# Substitutions in a nanobody directed at a DUF2922 protein

The target was a DUF2922 domain-containing protein from Bacillaceae.

Target sequence: MAKTLELQFDTRDNKPFSITLSDPVEPVNPAAIAAAMEAIIAQNCFTTSGGDVTAKKGARIVERNENEIVIS

Starting nanobody (VHH), numbered sequentially: QVQLQESGGGLVAAGGSLRLSCAASGNTSNINIEGWYRQAPGKERELVASIASDGRTYYADSVKGRFTISRDNAKNTVYLAMASLKPEDTAVYYCAAISFPGYTYGYDHIDAYLYWGQGTQVTVSS

All structures and binding effects were predicted by computation, and none was measured experimentally.

## The CDR3 loop and neighbouring sites

The first mutant changed binder tyrosine 58 to asparagine, tyrosine 105 to serine and isoleucine 110 to tyrosine, and predicted binding stayed about level. Each position kept its partners: Asn58 lay against target Ala42, Ser105 against target Thr47, and Tyr110 against target Phe17 and Phe46. Position 110 also kept its backbone hydrogen bonds to target Ser18 and Thr20, a strand pairing that many side chains can support. The starting design remained the template, the best design so far, on which the next mutant was built and against which it was judged.

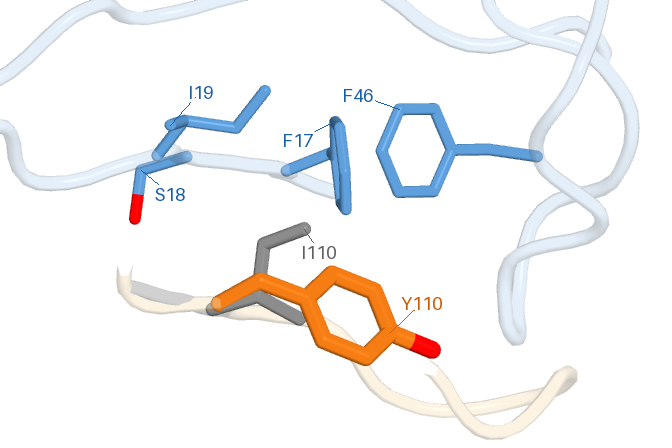
Isoleucine 110 to tyrosine, with the old side chain in gray, the new one in orange and target Phe17, Ser18, Ile19 and Phe46 in blue. Each close-up shows one of several predicted models, with close polar atoms joined by dashes; only those that persist from model to model count as bonds in the text.

In the mutant with binder glycine 106 changed to serine, predicted binding was diminished. Gly106 had formed a backbone hydrogen bond with target Thr47, whereas Ser106 only grazed target Ser49. Glycine adopts backbone angles that other residues find costly, and the loop may have needed that freedom to meet Thr47. Glycine was retained.

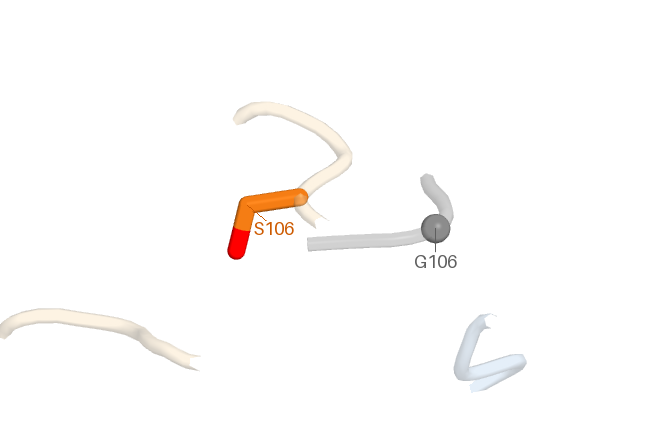
Glycine 106 to serine, with the old binder laid onto the new pose and no target residue near enough to draw.

For binder aspartate 108 to phenylalanine, the predicted effect on binding was neutral. Hydrogen bonds to target Ser49 were lost, but the backbone bond to target Ser18 persisted, and binder His109 gained contact with target Thr20. The bonds to Ser49 therefore appeared dispensable or replaceable. The template was unchanged.

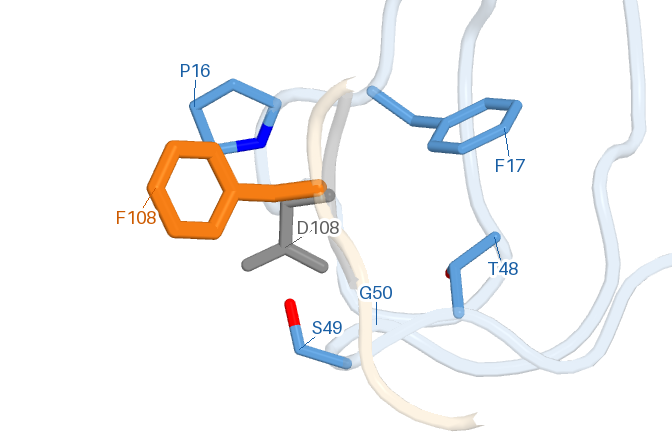
Aspartate 108 to phenylalanine, beside target Pro16, Phe17, Thr48, Ser49 and Gly50.

On changing binder isoleucine 98 to leucine, glycine 102 to serine and isoleucine 110 to valine, predicted binding went up. Leu98 still met target Ile40, Val110 kept the strand pairing and the contacts with target Phe17 and Phe46, and position 102 had no stable partner before or after. Binder Phe100 lost contact with target Ile19 and Ile40. The contacts did not explain the gain, and no single substitution could be credited. This mutant became the template.

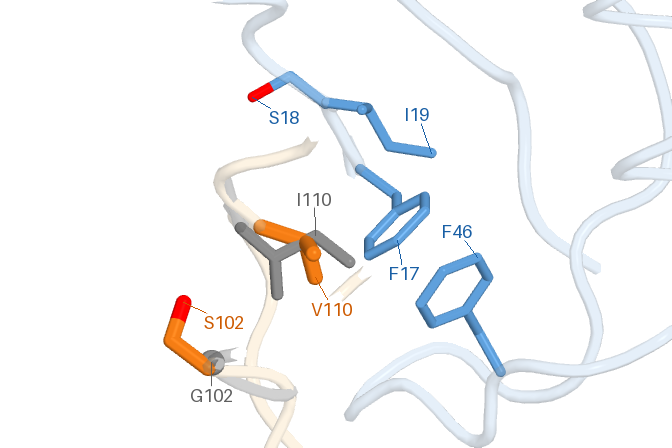
Isoleucine 110 to valine and glycine 102 to serine, with target Phe17, Ser18, Ile19 and Phe46.

## CDR2 and the base of CDR3

The next mutant changed binder arginine 56 to alanine, leucine 98 to arginine and alanine 112 to proline; predicted binding was greatly diminished. No reliable pose emerged. In the template, Arg56 had hydrogen-bonded to target Gln43, Leu98 had touched target Ile40, and Ala112 had paired with the backbone of target Thr20 and Ser22. Losing the arginine side chain, placing a charge against nonpolar Ile40, or removing a backbone NH with proline could each have contributed. None of the substitutions was kept.

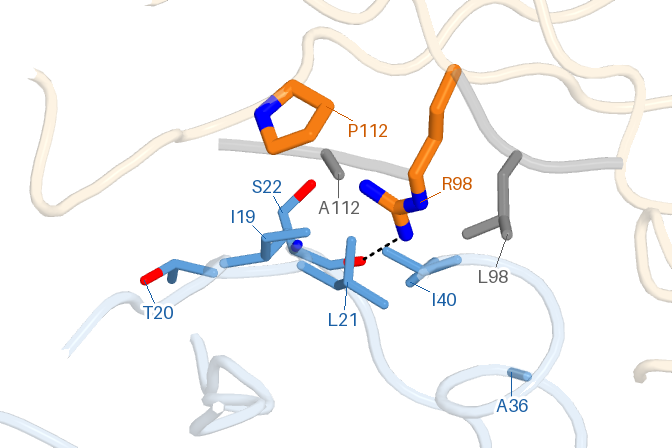
Alanine 112 to proline and leucine 98 to arginine, with target Ile19 to Ser22, Ala36 and Ile40.

For binder leucine 114 to tyrosine, the computed verdict on binding was strongly unfavorable. Leu114 had rested against Leu21 in the target strand and Ala36 in the target helix. Tyr114 kept Leu21 but reached target Pro24 and Val25 in place of Ala36, and the pose shifted. Although some contacts formed elsewhere, binder Ile33 lost target Gln43 and Cys45, and binder Tyr37 lost target Ala35. The ring was probably too large for the space between strand and helix. Leucine was retained.

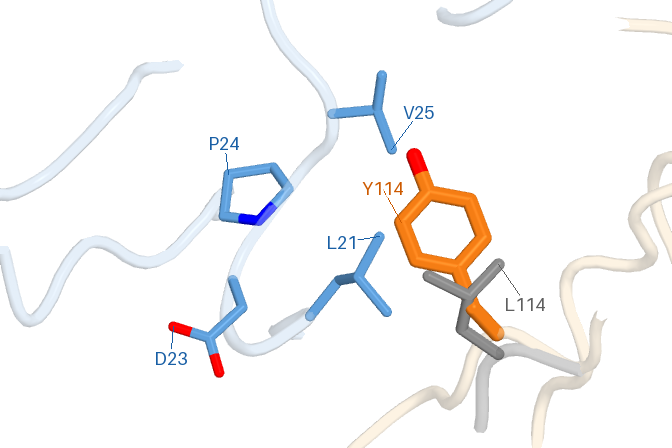
Leucine 114 to tyrosine near target Leu21, Asp23, Pro24 and Val25, with the old binder laid onto the new pose.

On changing binder isoleucine 51 to glutamine, arginine 56 to glutamine and alanine 112 to phenylalanine, predicted binding fell sharply. Ile51 had only brushed target Gln43, Arg56 had hydrogen-bonded to it, and Ala112 had paired with the target strand. The mutant could not be placed with confidence. A bulky ring at 112 may have obstructed the pairing, but its effect was inseparable from those of the CDR2 substitutions. The template stood.

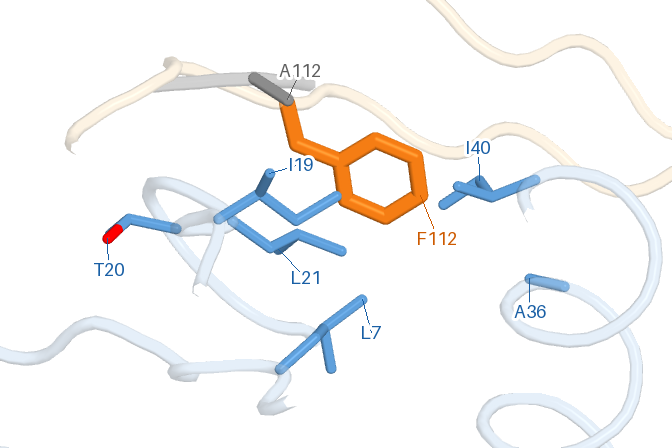
Alanine 112 to phenylalanine, among target Leu7, Ile19, Thr20, Leu21, Ala36 and Ile40.

## Central CDR3 and the end of the target helix

Binder tyrosine 105 to serine was then tested alone; predicted binding was preserved. Both residues made only glancing contact with target Thr47, suggesting that the ring contributed little in this template. The substitution was not carried forward.

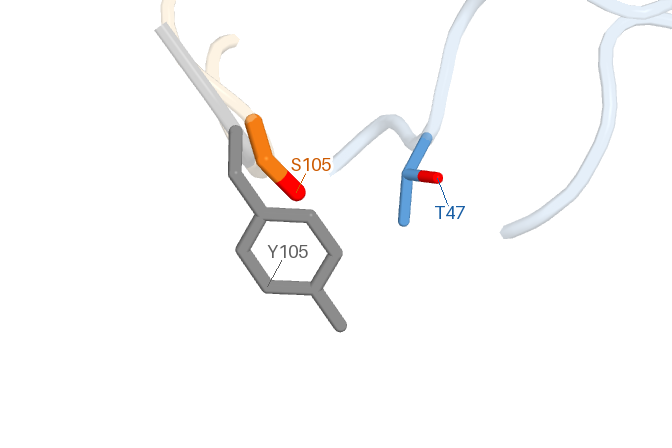
Tyrosine 105 to serine, beside target Thr47.

For binder histidine 109 to tyrosine, the binding prediction was favorable. His109 had hydrogen-bonded to target Thr20, whereas Tyr109 lightly touched target Phe17 and Ser18. Binder Tyr103 also lost its hydrogen bond to the backbone of target Thr47, so the contacts did not account for the improvement. Tyrosine suits extended strands and may have steadied this part of CDR3. Tyr109 entered the template.

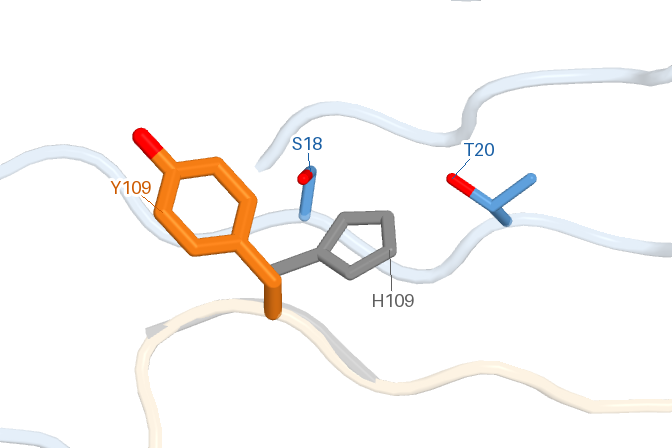
Histidine 109 to tyrosine, with target Ser18 and Thr20.

With binder alanine 52 changed to threonine, predicted binding stayed about the same. Either residue lay against target Gln43, although binder Ile33 lost its own contact with that glutamine in the mutant. The site seemed to have room for a small branched side chain without benefiting from it, and alanine was kept.

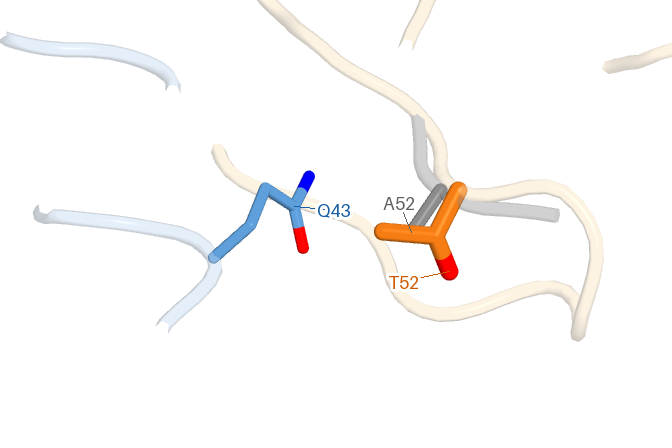
Alanine 52 to threonine, next to target Gln43.

In the mutant with binder tyrosine 58 changed to isoleucine, modelled binding was enhanced. Ile58 retained the contact with target Ala42, near the end of the helix, while binder Leu47 lost contact with target Glu38. A compact aliphatic group may have fitted the alanine methyl better than tyrosine did, though the contacts alone did not establish this. Polar asparagine had been tried here only within a neutral combination. Ile58 was carried forward.

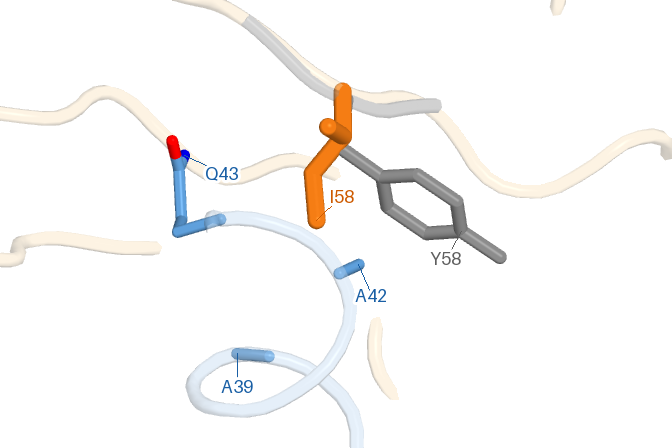
Tyrosine 58 to isoleucine, with target Ala39, Ala42 and Gln43.

## The strand edge and the surroundings of target Gln43

Turning to binder tyrosine 109 to glycine, the predicted effect on binding was strongly unfavorable. The faint contacts with target Phe17 and Ser18 remained, and binder Tyr113 lost target Asp23, a modest change for so large a decline. Since histidine and tyrosine had both served here, glycine may have left the paired strand too flexible. Tyr109 was retained.

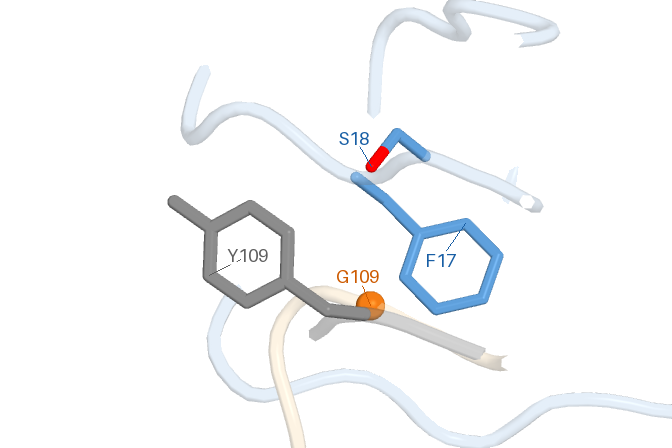
Tyrosine 109 to glycine, beside target Phe17 and Ser18.

On changing binder alanine 112 to glycine, predicted binding held steady. The backbone bonds to target Thr20 and Ser22 survived. Binder Phe100 regained target Ile19 and Ile40 and binder Tyr103 met target Phe46, while binder Tyr113 lost target Asp23. Position 112 thus seemed to act mainly through its backbone, consistent with the suspected difficulties of proline and phenylalanine there. The template kept alanine.

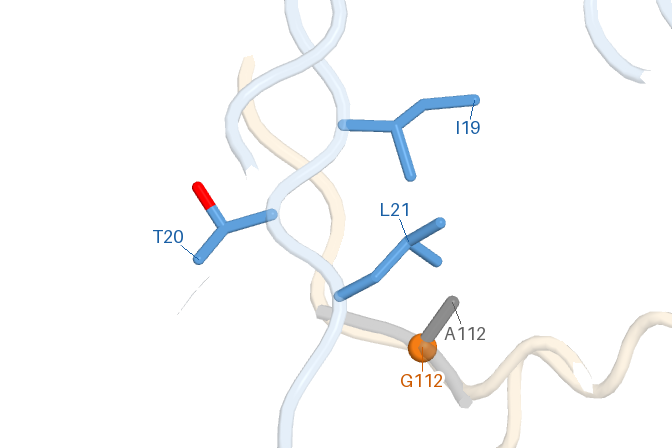
Alanine 112 to glycine, alongside target Ile19, Thr20 and Leu21.

Binder tyrosine 113 was next changed to isoleucine; computed binding was much diminished. The ring had lain against target Ser22 and Asp23, whereas Ile113 only skimmed target Leu21 and Ser22. Binder Ile33 also lost target Ile40, and binder Asp108 lost its bond to the backbone of target Ser49. The shorter, branched side chain probably could not cover the end of the strand as a flat ring did. The substitution was discarded.

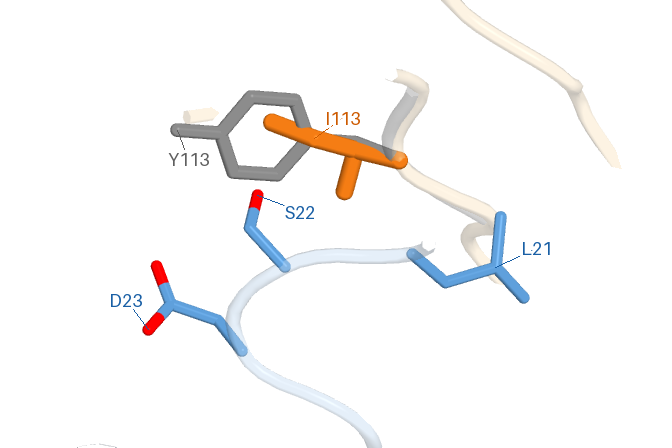
Tyrosine 113 to isoleucine, with target Leu21, Ser22 and Asp23.

For binder serine 50 to phenylalanine, the modelled verdict on binding was very unfavorable. Ser50 had hydrogen-bonded to target Gln43 through both backbone and side chain, and the mutant yielded no dependable pose. Phenylalanine lacks the hydroxyl and probably also crowded the target helix. Serine stayed in the template.

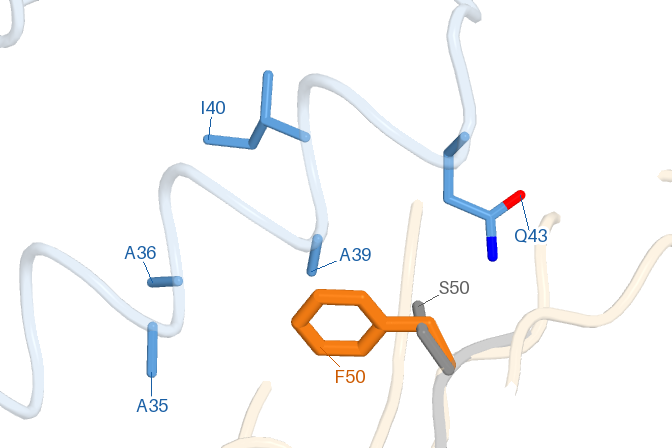
Serine 50 to phenylalanine, with the mutant laid onto the earlier pose beside target Ala35, Ala36, Ala39, Ile40 and Gln43.

With binder isoleucine 33 changed to threonine, predicted binding dropped steeply. This CDR1 residue had nestled against target Ile40, Gln43 and Cys45, and the mutant's placement was too uncertain to assign contacts. Threonine is similarly branched but smaller and more polar, which suggested that the site required nonpolar bulk. Isoleucine was retained.

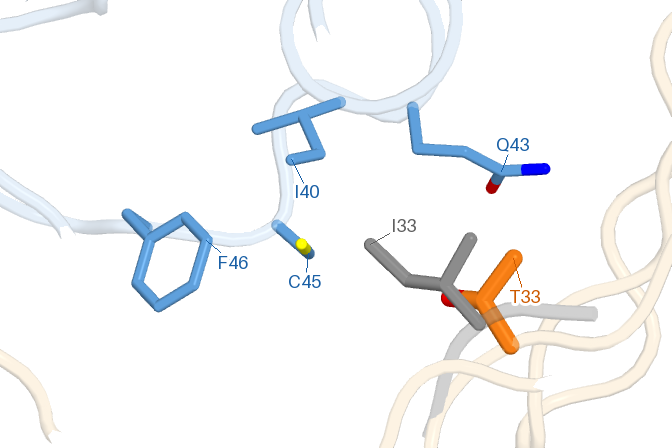
Isoleucine 33 to threonine, with target Ile40, Gln43, Cys45 and Phe46.

In the mutant with binder aspartate 111 changed to threonine, expected binding was greatly reduced. Asp111 had made marginal contact with target Thr20, and Thr111 was similarly marginal against target Thr20 and Ser22. Farther away, binder Ile33 lost target Ile40, and binder Arg56 no longer rested on target Gln43. The local contacts did not explain the decline, though aspartate may have helped to shape CDR3. The template was unchanged.

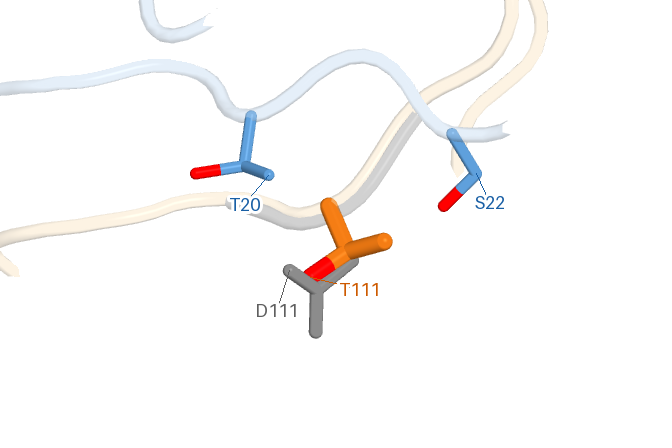
Aspartate 111 to threonine, near target Thr20 and Ser22.

For binder alanine 52 to aspartate, the binding prediction was neutral. Asp52 lay against target Gln43, which alanine scarcely reached in this template, while binder Arg56 ceased to rest on it. Binder Tyr103 gained contacts with target Phe46 and Thr47, including a hydrogen bond to the Thr47 backbone. As with threonine, the position appeared to tolerate a small polar group without net benefit, and the substitution was not adopted.

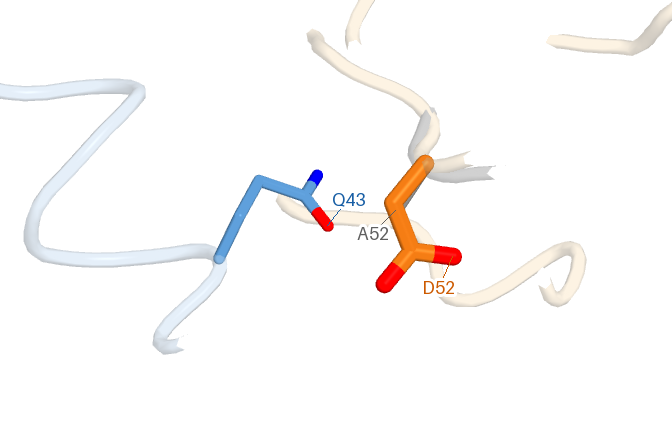
Alanine 52 to aspartate, beside target Gln43.

## The whole interface

The best design carried tyrosine 58 to isoleucine, isoleucine 98 to leucine, glycine 102 to serine, histidine 109 to tyrosine and isoleucine 110 to valine. Its predicted binding was far better than that of the starting nanobody, and its interface was modelled with moderate confidence.

Final sequence: QVQLQESGGGLVAAGGSLRLSCAASGNTSNINIEGWYRQAPGKERELVASIASDGRTIYADSVKGRFTISRDNAKNTVYLAMASLKPEDTAVYYCAALSFPSYTYGYDYVDAYLYWGQGTQVTVSS

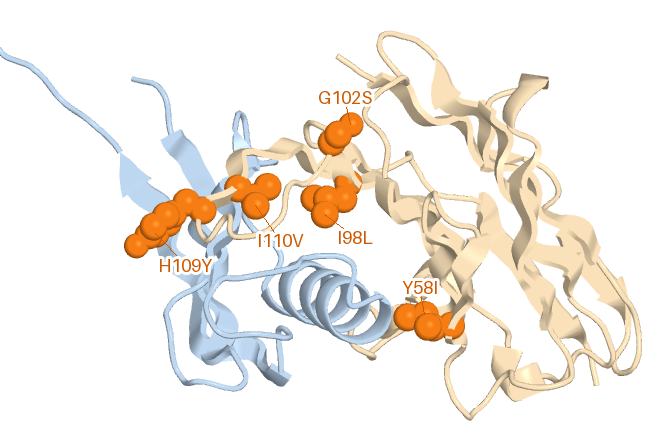
The final complex, with the target in pale blue, the binder in pale orange and the side chains that differ from the start as orange spheres.

The predictions favored a binder that paired CDR3 with the target strand, using the backbone of binder residues 108, 110 and 112 to meet target Ser18, Thr20 and Ser22. Along this binder segment, they favored Tyr109, Asp111, alanine or glycine at 112, and the ring of Tyr113, with Gly106 reaching target Thr47. Positions 109 and 111 mattered despite having little contact with the target.

On the target's nonpolar surface, the favored design used medium-sized aliphatic side chains: binder Ile33 and Leu98 against target Ile40, Ile58 against target Ala42, Val110 against target Phe17, Ile19 and Phe46, and Leu114 against target Leu21. Leu98 and Val110 were supported only as a group with Ser102. Target Gln43 was held by hydrogen bonds from the small, polar binder Ser50 and from binder Arg56, although the latter was never varied alone.

Binder positions 52, 105 and 108 tolerated the side chains tried. The predictions argued against aromatic bulk at 50 or 114, threonine at 33 or 111, serine at 106, glycine at 109 and isoleucine at 113. Arginine at 98 and proline or phenylalanine at 112 also appeared best avoided, on evidence from combined substitutions only.